User: The target is the ATP-dependent Clp protease adapter ClpS from Arachnia, and the binder is a nanobody, numbered sequentially along its chain.

Target: MCPRPVPPPPRAAEEQPDSQVAVLESPLETPAEAWVTIVWDDPVNLMDYVTHVFCEYFGYPKPKSEELMLKVHTEGRAVVSAGNREAMERDVLAMQNYTLWATMEQQ

Starting binder: QVQLQESGGGLVQAGGSLRLSCTTSGFTLPILRMSWFRQAPGEEREFVGAIIWNTGSTYYADSVKGRFTISRDNAKNTFYLQMNSLKTEDTAVYYCAARVPLPPEELYRRPTDYWGQGTQVTVSS

Predicted structure:
Amino acid sequence: MCPRPVPPPPRAAEEQPDSQVAVLESPLETPAEAWVTIVWDDPVNLMDYVTHVFCEYFGYPKPKSEELMLKVHTEGRAVVSAGNREAMERDVLAMQNYTLWATMEQQ
Amino acid sequence: QVQLQESGGGLVQAGGSLRLSCTTSGFTLPILRMSWFRQAPGEEREFVGAIIWNTGSTYYADSVKGRFTISRDNAKNTFYLQMNSLKTEDTAVYYCAARVPLPPEELYRRPTDYWGQGTQVTVSS
């Protein structure tokens, strides 16, 4: 069971949340950058470990973490967070440090 | 260059214990995770367990939980698999694998693990 999440302050991307993945050029957007972090299926990572990482790093409730993990496993990838470029750079590096295969892209 | 070498394999009776070692050399980047896999003849390679370097967290396949323990000795660049209560079904070639950080310009790439040559474990009844 995931630990009780500590609610962080809202991220800047909460006004423009986007769970969709798109391959886009970096357009000129004045209000906020729209970036996502994607975790890819990697057979060396156990499903329970992936769920644990999402709970621990993002503070997601266990049902959400399991849903994202299942999407990674069954669909090959999942968008796990969204926000500005710098926030997604931090999330990608964190996922890589947890030994997950992660990338980022602009929507 | 980067090398992983497993050792400690051999023949052991069911119920016995064996400790495998994986010695690493040539790494210019820190190891983020050390994993153990095994493969029996005619079967796919099976995950056994892993240790995450910076947290010390360990993870195990259900088939070995409670019987196998992964540990490390940082001074010797060595990772261990302690196998207790061995069963004939544990017979396999055991491999260690290491994951290192990707260079910053390659963060978009799929991570690649480095693999050892394997060591045979045979459990007789």

Reply: All structures and outcomes discussed here are computed predictions, unverified by measurement.

User: The first trial is L32->G + P101->R + L102->Q + Y108->G. Binder Y108 rests on target T103, L32 grazes target Q96, N97 and T99, L102 grazes target Q96, and P101 has no steady contact. Should we expect the binder to improve?

Reply: Yes, a large improvement is expected, and this becomes the running best. Binder Q102 now packs against target Q96, and G108 takes over from L107 in making a backbone hydrogen bond to it. Binder L107 gains target E89, R33 stops packing on target V44, G32 only brushes target T99, and R101 stays free. Glycine's flexibility may let the CDR3 loop settle around Q96, though no edit can be credited alone.

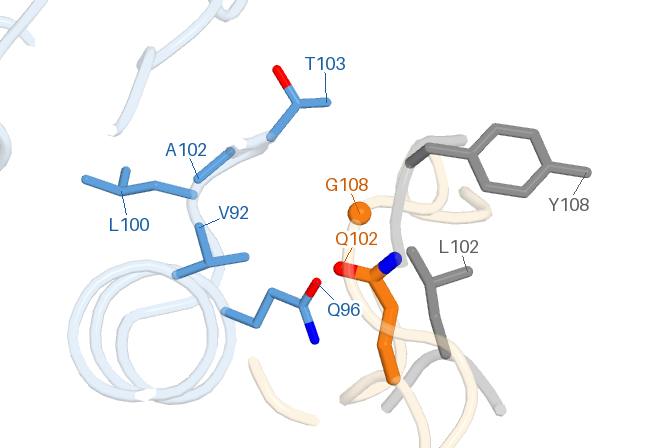
Y108->G and L102->Q near target Q96 and T103, with old side chains gray, new ones orange and target residues blue. Here and below, any dashes link polar atoms that lie close in one sampled model; the description keeps to bonds found in a majority of the models.

User: Binder R33 forms a salt bridge with target D42, hydrogen bonds to T99 and touches L46. Binder I52 and R110 lie on target Y49 and W101, respectively. Can R33->K + I52->L + R110->V be regarded as beneficial?

Reply: No, it is predicted to be highly detrimental, leaving no reliable binding pose. Lysine keeps the charge but probably cannot reproduce the hydrogen bonds of arginine's branched tip.

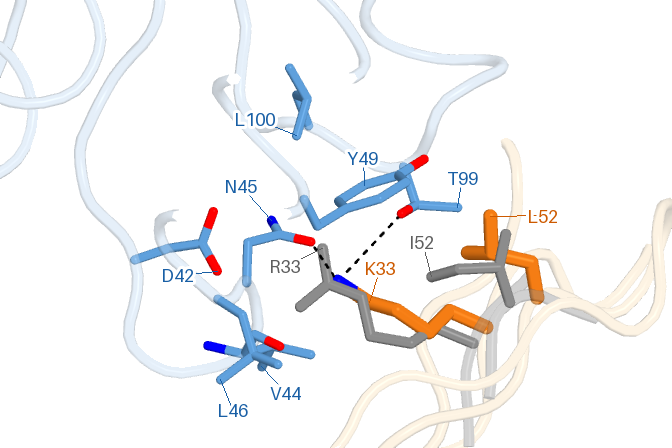
R33->K and I52->L near target D42, Y49 and T99.

User: Evaluate S35->F + L107->T + G108->D against the running best. Binder S35 grazes target V44, L107 covers target E89, V92 and L93, and G108 bonds to target Q96.

Reply: It probably underperforms by a wide margin. No dependable pose emerges, but smaller, polar threonine plausibly suits that largely hydrophobic helix patch poorly.

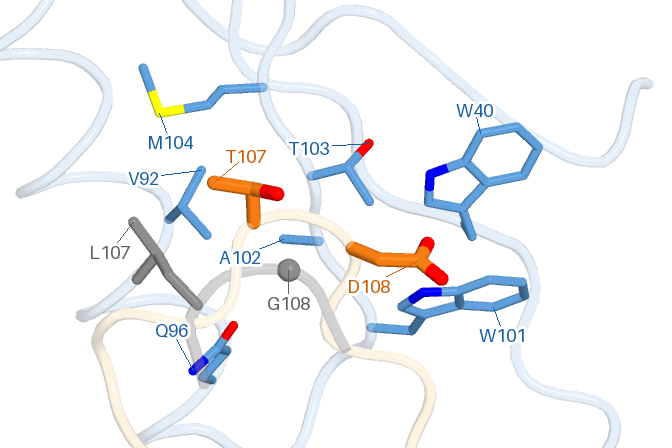
L107->T and G108->D, overlaid on the earlier pose, near target V92 and Q96.

User: Would I52->E + R99->Y + E106->R + P111->Y keep, gain or lose binding? Binder R99 pairs with target D42 and bonds to the T99 backbone. Binder I52 meets target Y49, P111 meets target W101, and E106 skims target Q96.

Reply: It is predicted to lose much of its binding, with no clear placement. Tyrosine cannot replace the salt bridge, and glutamate would put a charge against an aromatic ring; either could contribute.

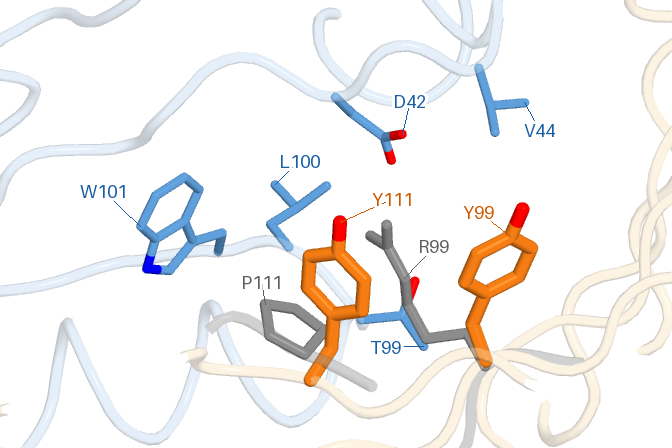
R99->Y and P111->Y, overlaid on the earlier pose, near target D42 and W101.

User: Is R99->N + L107->I + P111->I an upgrade or a downgrade? These binder positions contact target D42 and T99, the helix around V92, and W101, respectively.

Reply: A steep predicted downgrade, without a trustworthy pose. Neutral asparagine also forfeits the salt bridge, which may matter more than the hydrophobic swaps.

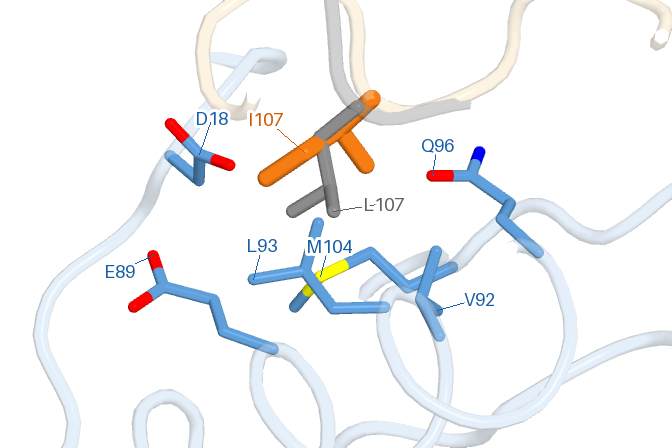
L107->I near target E89, V92 and L93.

User: Binder V100 has no steady contact, while Q102 and G108 hold target Q96. Is V100->P + Q102->L + G108->P good or bad news for binding?

Reply: Bad news: predicted binding suffers badly, and the pose is unresolved. Proline restricts the backbone and lacks an amide hydrogen, so the loop may no longer fit around Q96.

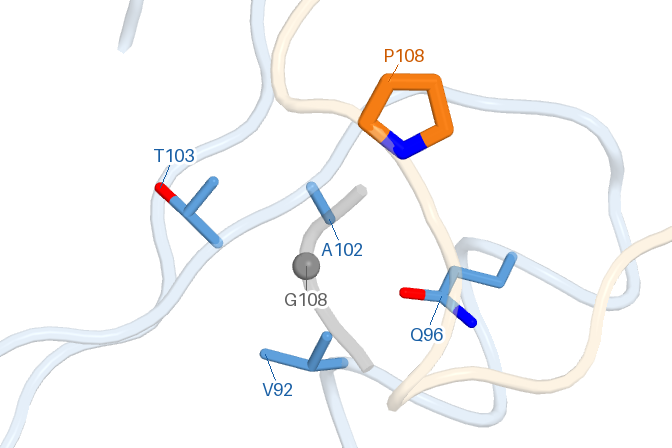
G108->P, overlaid on the earlier pose, near target Q96 and T103.

User: Binder Q102 and G108 contact target Q96, P104 brushes target L93, and R110 lies on target W101. With Q102->L + P104->F + G108->W + R110->Y, should we expect improvement?

Reply: No, expect a sharp decline. The complex cannot be modelled with confidence, perhaps because the added aromatic rings crowd a loop lying close to the target.

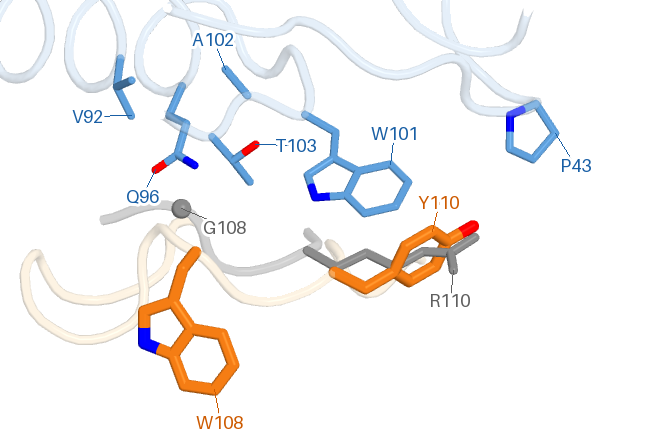
G108->W and R110->Y near target Q96, W101 and T103.

User: Is S35->T + Y59->F + G108->I + R110->G beneficial? Binder Y59 sits against target L46, D48 and Y49, S35 grazes target V44, and G108 and R110 meet target Q96 and W101.

Reply: No, it is predicted to be very harmful, with no settled pose. Glycine leaves no side chain to cover W101, and branched isoleucine may distort the backbone beside Q96.

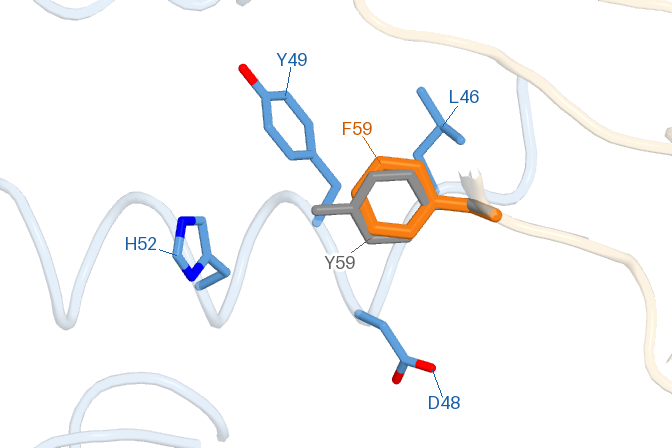
Y59->F, overlaid on the earlier pose, near target L46, D48 and Y49.

User: How does P103->G + G108->R + T112->P + D113->E compare with the running best? Binder P103 skims target Q96 and G108 bonds to it, while T112 and D113 lack steady contacts.

Reply: It probably falls far short, and no convincing pose appears. Replacing G108 is a recurring suspect, although the new proline could also reshape the loop.

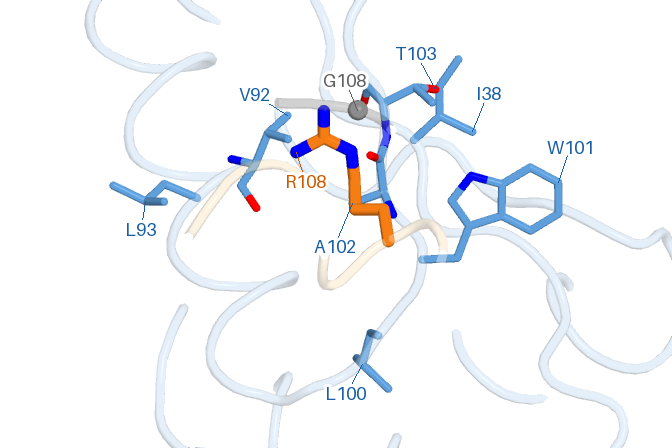
G108->R, overlaid on the earlier pose, near target V92, A102 and T103.

User: Binder N54 has no steady partner, L107 covers target E89, V92 and L93, and R109 grazes target Q96 and W101. Would N54->S + L107->F + R109->Q keep, gain or lose binding?

Reply: It is expected to gain binding and becomes the running best. Binder F107 keeps leucine's contacts and also reaches target M104, while S54 stays free and Q109 remains marginal. The larger ring plausibly fills the hydrophobic patch better, though it is not tested alone.

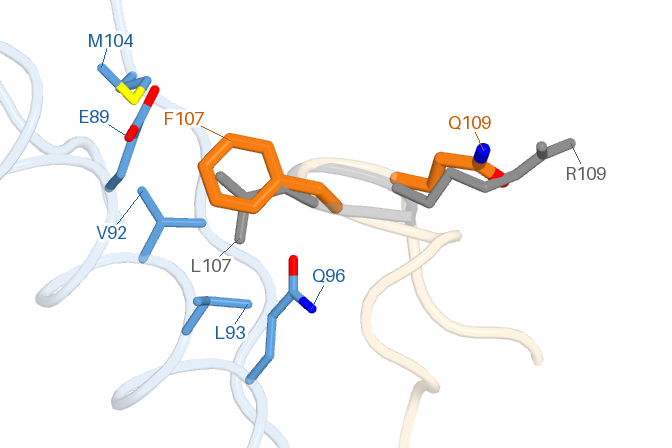
L107->F and R109->Q near target V92, L93, Q96 and M104.

User: Is L29->Q + G32->L + F107->L an upgrade or a downgrade? Binder L29 has no steady contact, G32 brushes target T99, and F107 covers the patch that includes target M104.

Reply: A large predicted downgrade, with no reliable pose. Leucine may lose the reach to M104, but binder L32 and L107 both occur in earlier docked designs, so contacts alone do not explain a drop this big.

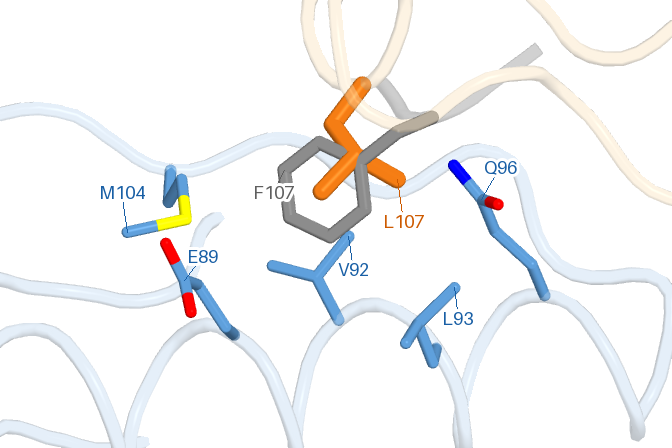
F107->L near target V92, L93 and M104.

User: Binder F107 covers that same patch, Q102 leans on target Q96, and Q109 skims target Q96 and W101. Is Q102->P + F107->R + Q109->L good or bad news?

Reply: Bad news: modelled binding falls steeply and the placement is uncertain. Even with target E89 nearby, arginine probably suits the hydrophobic V92, L93 and M104 poorly, and proline may bend the loop.

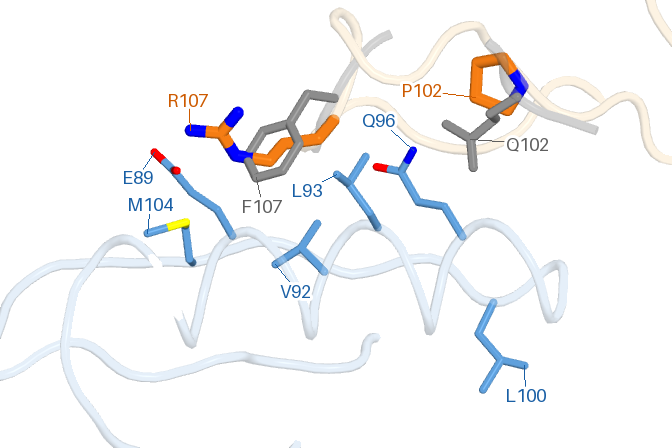
F107->R and Q102->P, overlaid on the earlier pose, near target E89, Q96 and M104.

User: Binder W53 has no steady contact, P103 grazes target Q96, and D113 now sits near the like-charged target D42. If we introduce W53->L + P103->G + D113->N, should the binder improve?

Reply: Yes, improvement is expected, making this the running best. Binder N113 packs against target V44, G103 makes a backbone hydrogen bond to target Q96, and L53 stays free. Binder R101 and P104 also settle onto target N97 and L93. Relieved charge repulsion and a more pliable loop may both help.

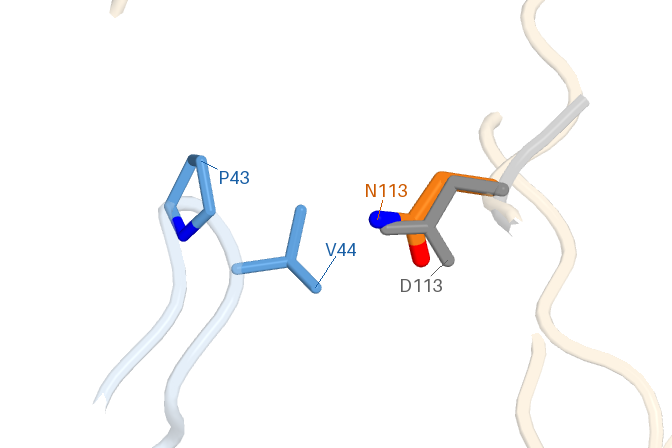
D113->N near target P43 and V44.

User: Can R101->A + G103->P + E106->G + G108->L be considered beneficial? Binder R101 touches target N97, both glycines bond to target Q96, and E106 brushes it.

Reply: No, it is predicted to be strongly detrimental, with no credible pose. Replacing both glycines probably disturbs the backbone's hold on Q96, and alanine may fall short of N97.

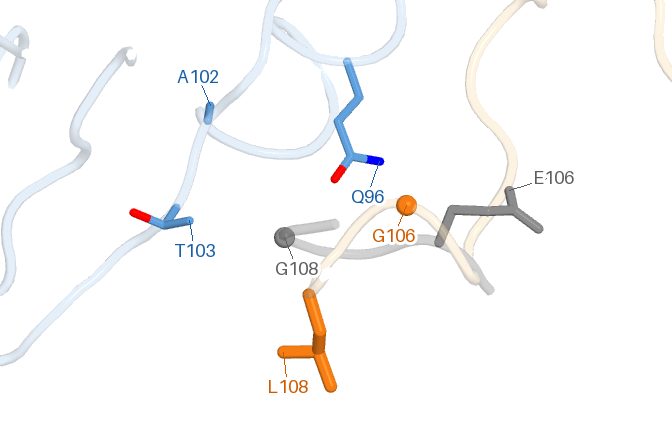
G108->L and E106->G, overlaid on the earlier pose, near target Q96 and T103.

User: Evaluate Q102->R + F107->L + G108->Y. Binder Q102 and G108 engage target Q96, and F107 spans target E89, V92, L93 and M104.

Reply: It probably does far worse than the running best, and its pose is unclear. Restoring the starting residues at 107 and 108 may sacrifice the M104 contact and the fit around Q96.

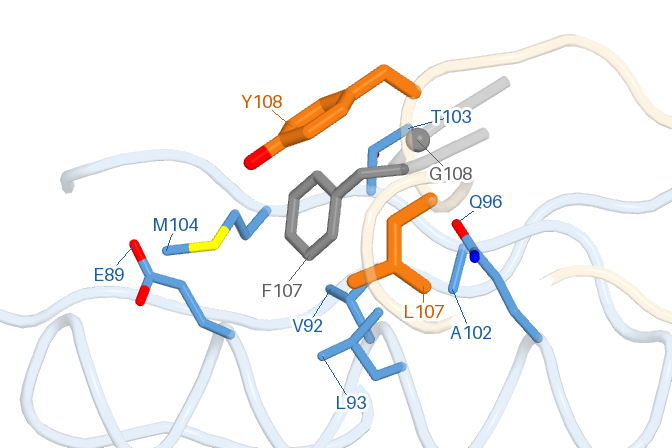
F107->L and G108->Y, overlaid on the earlier pose, near target V92, Q96 and M104.

User: Binder G108, R110 and N113 contact target Q96, W101 and V44, respectively. Would G108->W + R110->V + N113->L keep, gain or lose binding?

Reply: A heavy loss is predicted, without a dependable pose. Valine is probably too short to lie along W101 as arginine does, and tryptophan may crowd the loop.

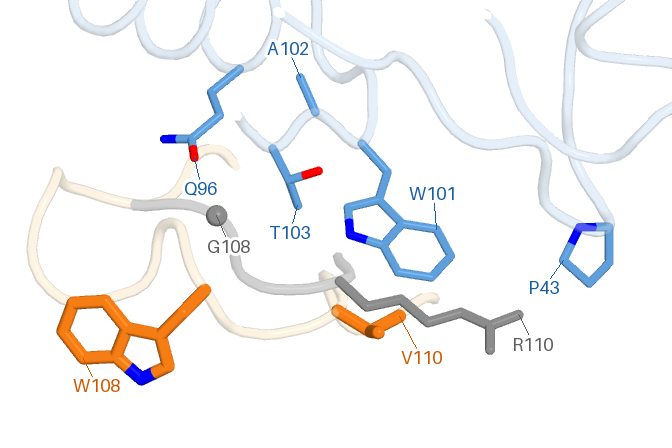
G108->W and R110->V, overlaid on the earlier pose, near target Q96 and W101.

User: At the same positions, with the same partners, is G108->Y + R110->N + N113->D an upgrade or a downgrade?

Reply: A major downgrade is expected, again with no clear placement. Aspartate may restore the repulsion with target D42, though earlier designs dock despite it, so the other edits probably contribute.

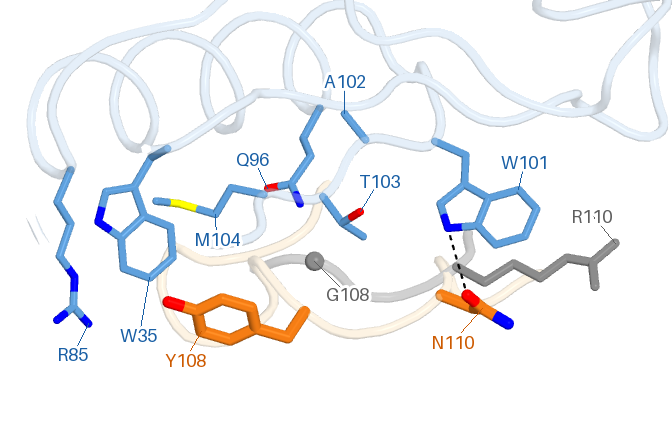
G108->Y and R110->N near target Q96, W101 and T103.

User: Binder R101, Q102, P104 and R110 rest on target N97, Q96, L93 and W101, respectively. Is R101->G + Q102->T + P104->V + R110->M good or bad news?

Reply: Bad news: computed binding drops sharply, with no firm pose. Binder F107 and G108 are intact, which suggests they need the support of the surrounding loop.

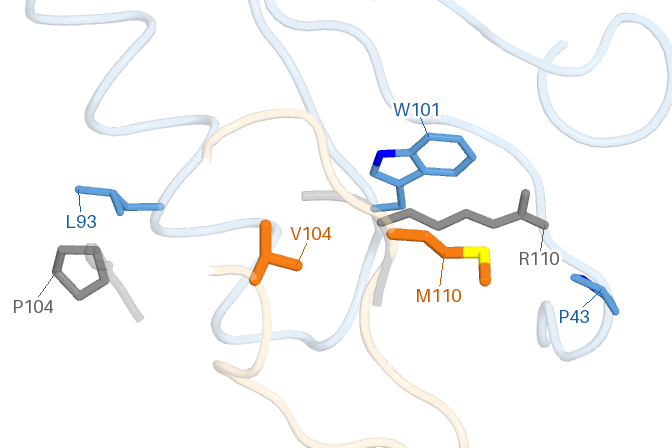
R110->M and P104->V, overlaid on the earlier pose, near target L93 and W101.

User: Binder A50 touches target L46, Y59 meets target D48 and Y49, and R101 and G108 engage target N97 and Q96. Should we expect improvement from A50->I + Y59->F + R101->I + G108->D?

Reply: No, expect a large decline and no reliable pose. Isoleucine may crowd L46, and aspartate may upset the backbone near Q96. The effect of losing tyrosine's hydroxyl cannot be separated out.

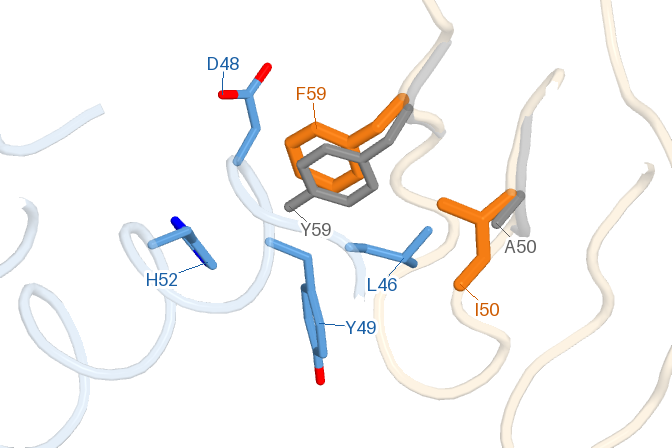
Y59->F and A50->I, overlaid on the earlier pose, near target L46, D48 and Y49.

User: Which design is best overall?

Reply: The one that accumulates L32->G + P101->R + L102->Q + Y108->G, then N54->S + L107->F + R109->Q, then W53->L + P103->G + D113->N. It is predicted to be far better than the start, with a confidently modelled interface.

Final binder: QVQLQESGGGLVQAGGSLRLSCTTSGFTLPIGRMSWFRQAPGEEREFVGAIILSTGSTYYADSVKGRFTISRDNAKNTFYLQMNSLKTEDTAVYYCAARVRQGPEEFGQRPTNYWGQGTQVTVSS

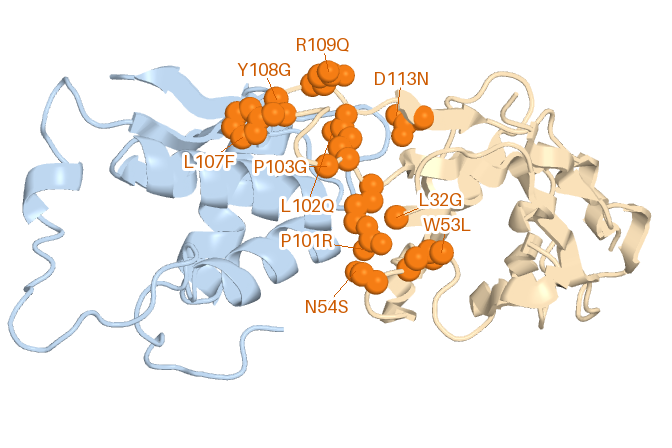
The whole final complex, with the target pale blue, the binder pale orange and side chains that differ from the start as orange spheres.

User: What does this target want from a binder?

Reply: The predictions favor a CDR3 that closes around target Q96, with glycines at binder 103 and 108 for backbone hydrogen bonds and glutamine at 102 for packing. They favor phenylalanine at binder 107 over target V92, L93 and M104, and neutral asparagine at 113 near target D42 and V44.

Binder arginines 33 and 99 supply hydrogen bonds to target T99, and R99 adds the salt bridge to target D42. Binder R110 and P111 cover target W101, while R101 and P104 rest on target N97 and L93. The largely hydrophobic binder residues F37, F47, A50, I52, Y59 and W115 cradle target V44, L46 and Y49.

The predictions disfavor variants that replace binder G108, put a smaller or polar residue at 107, or remove the arginines at 33, 99 or 110, and an acid at 113 also looks best avoided. Because every trial combines edits, these preferences for individual positions remain inferences.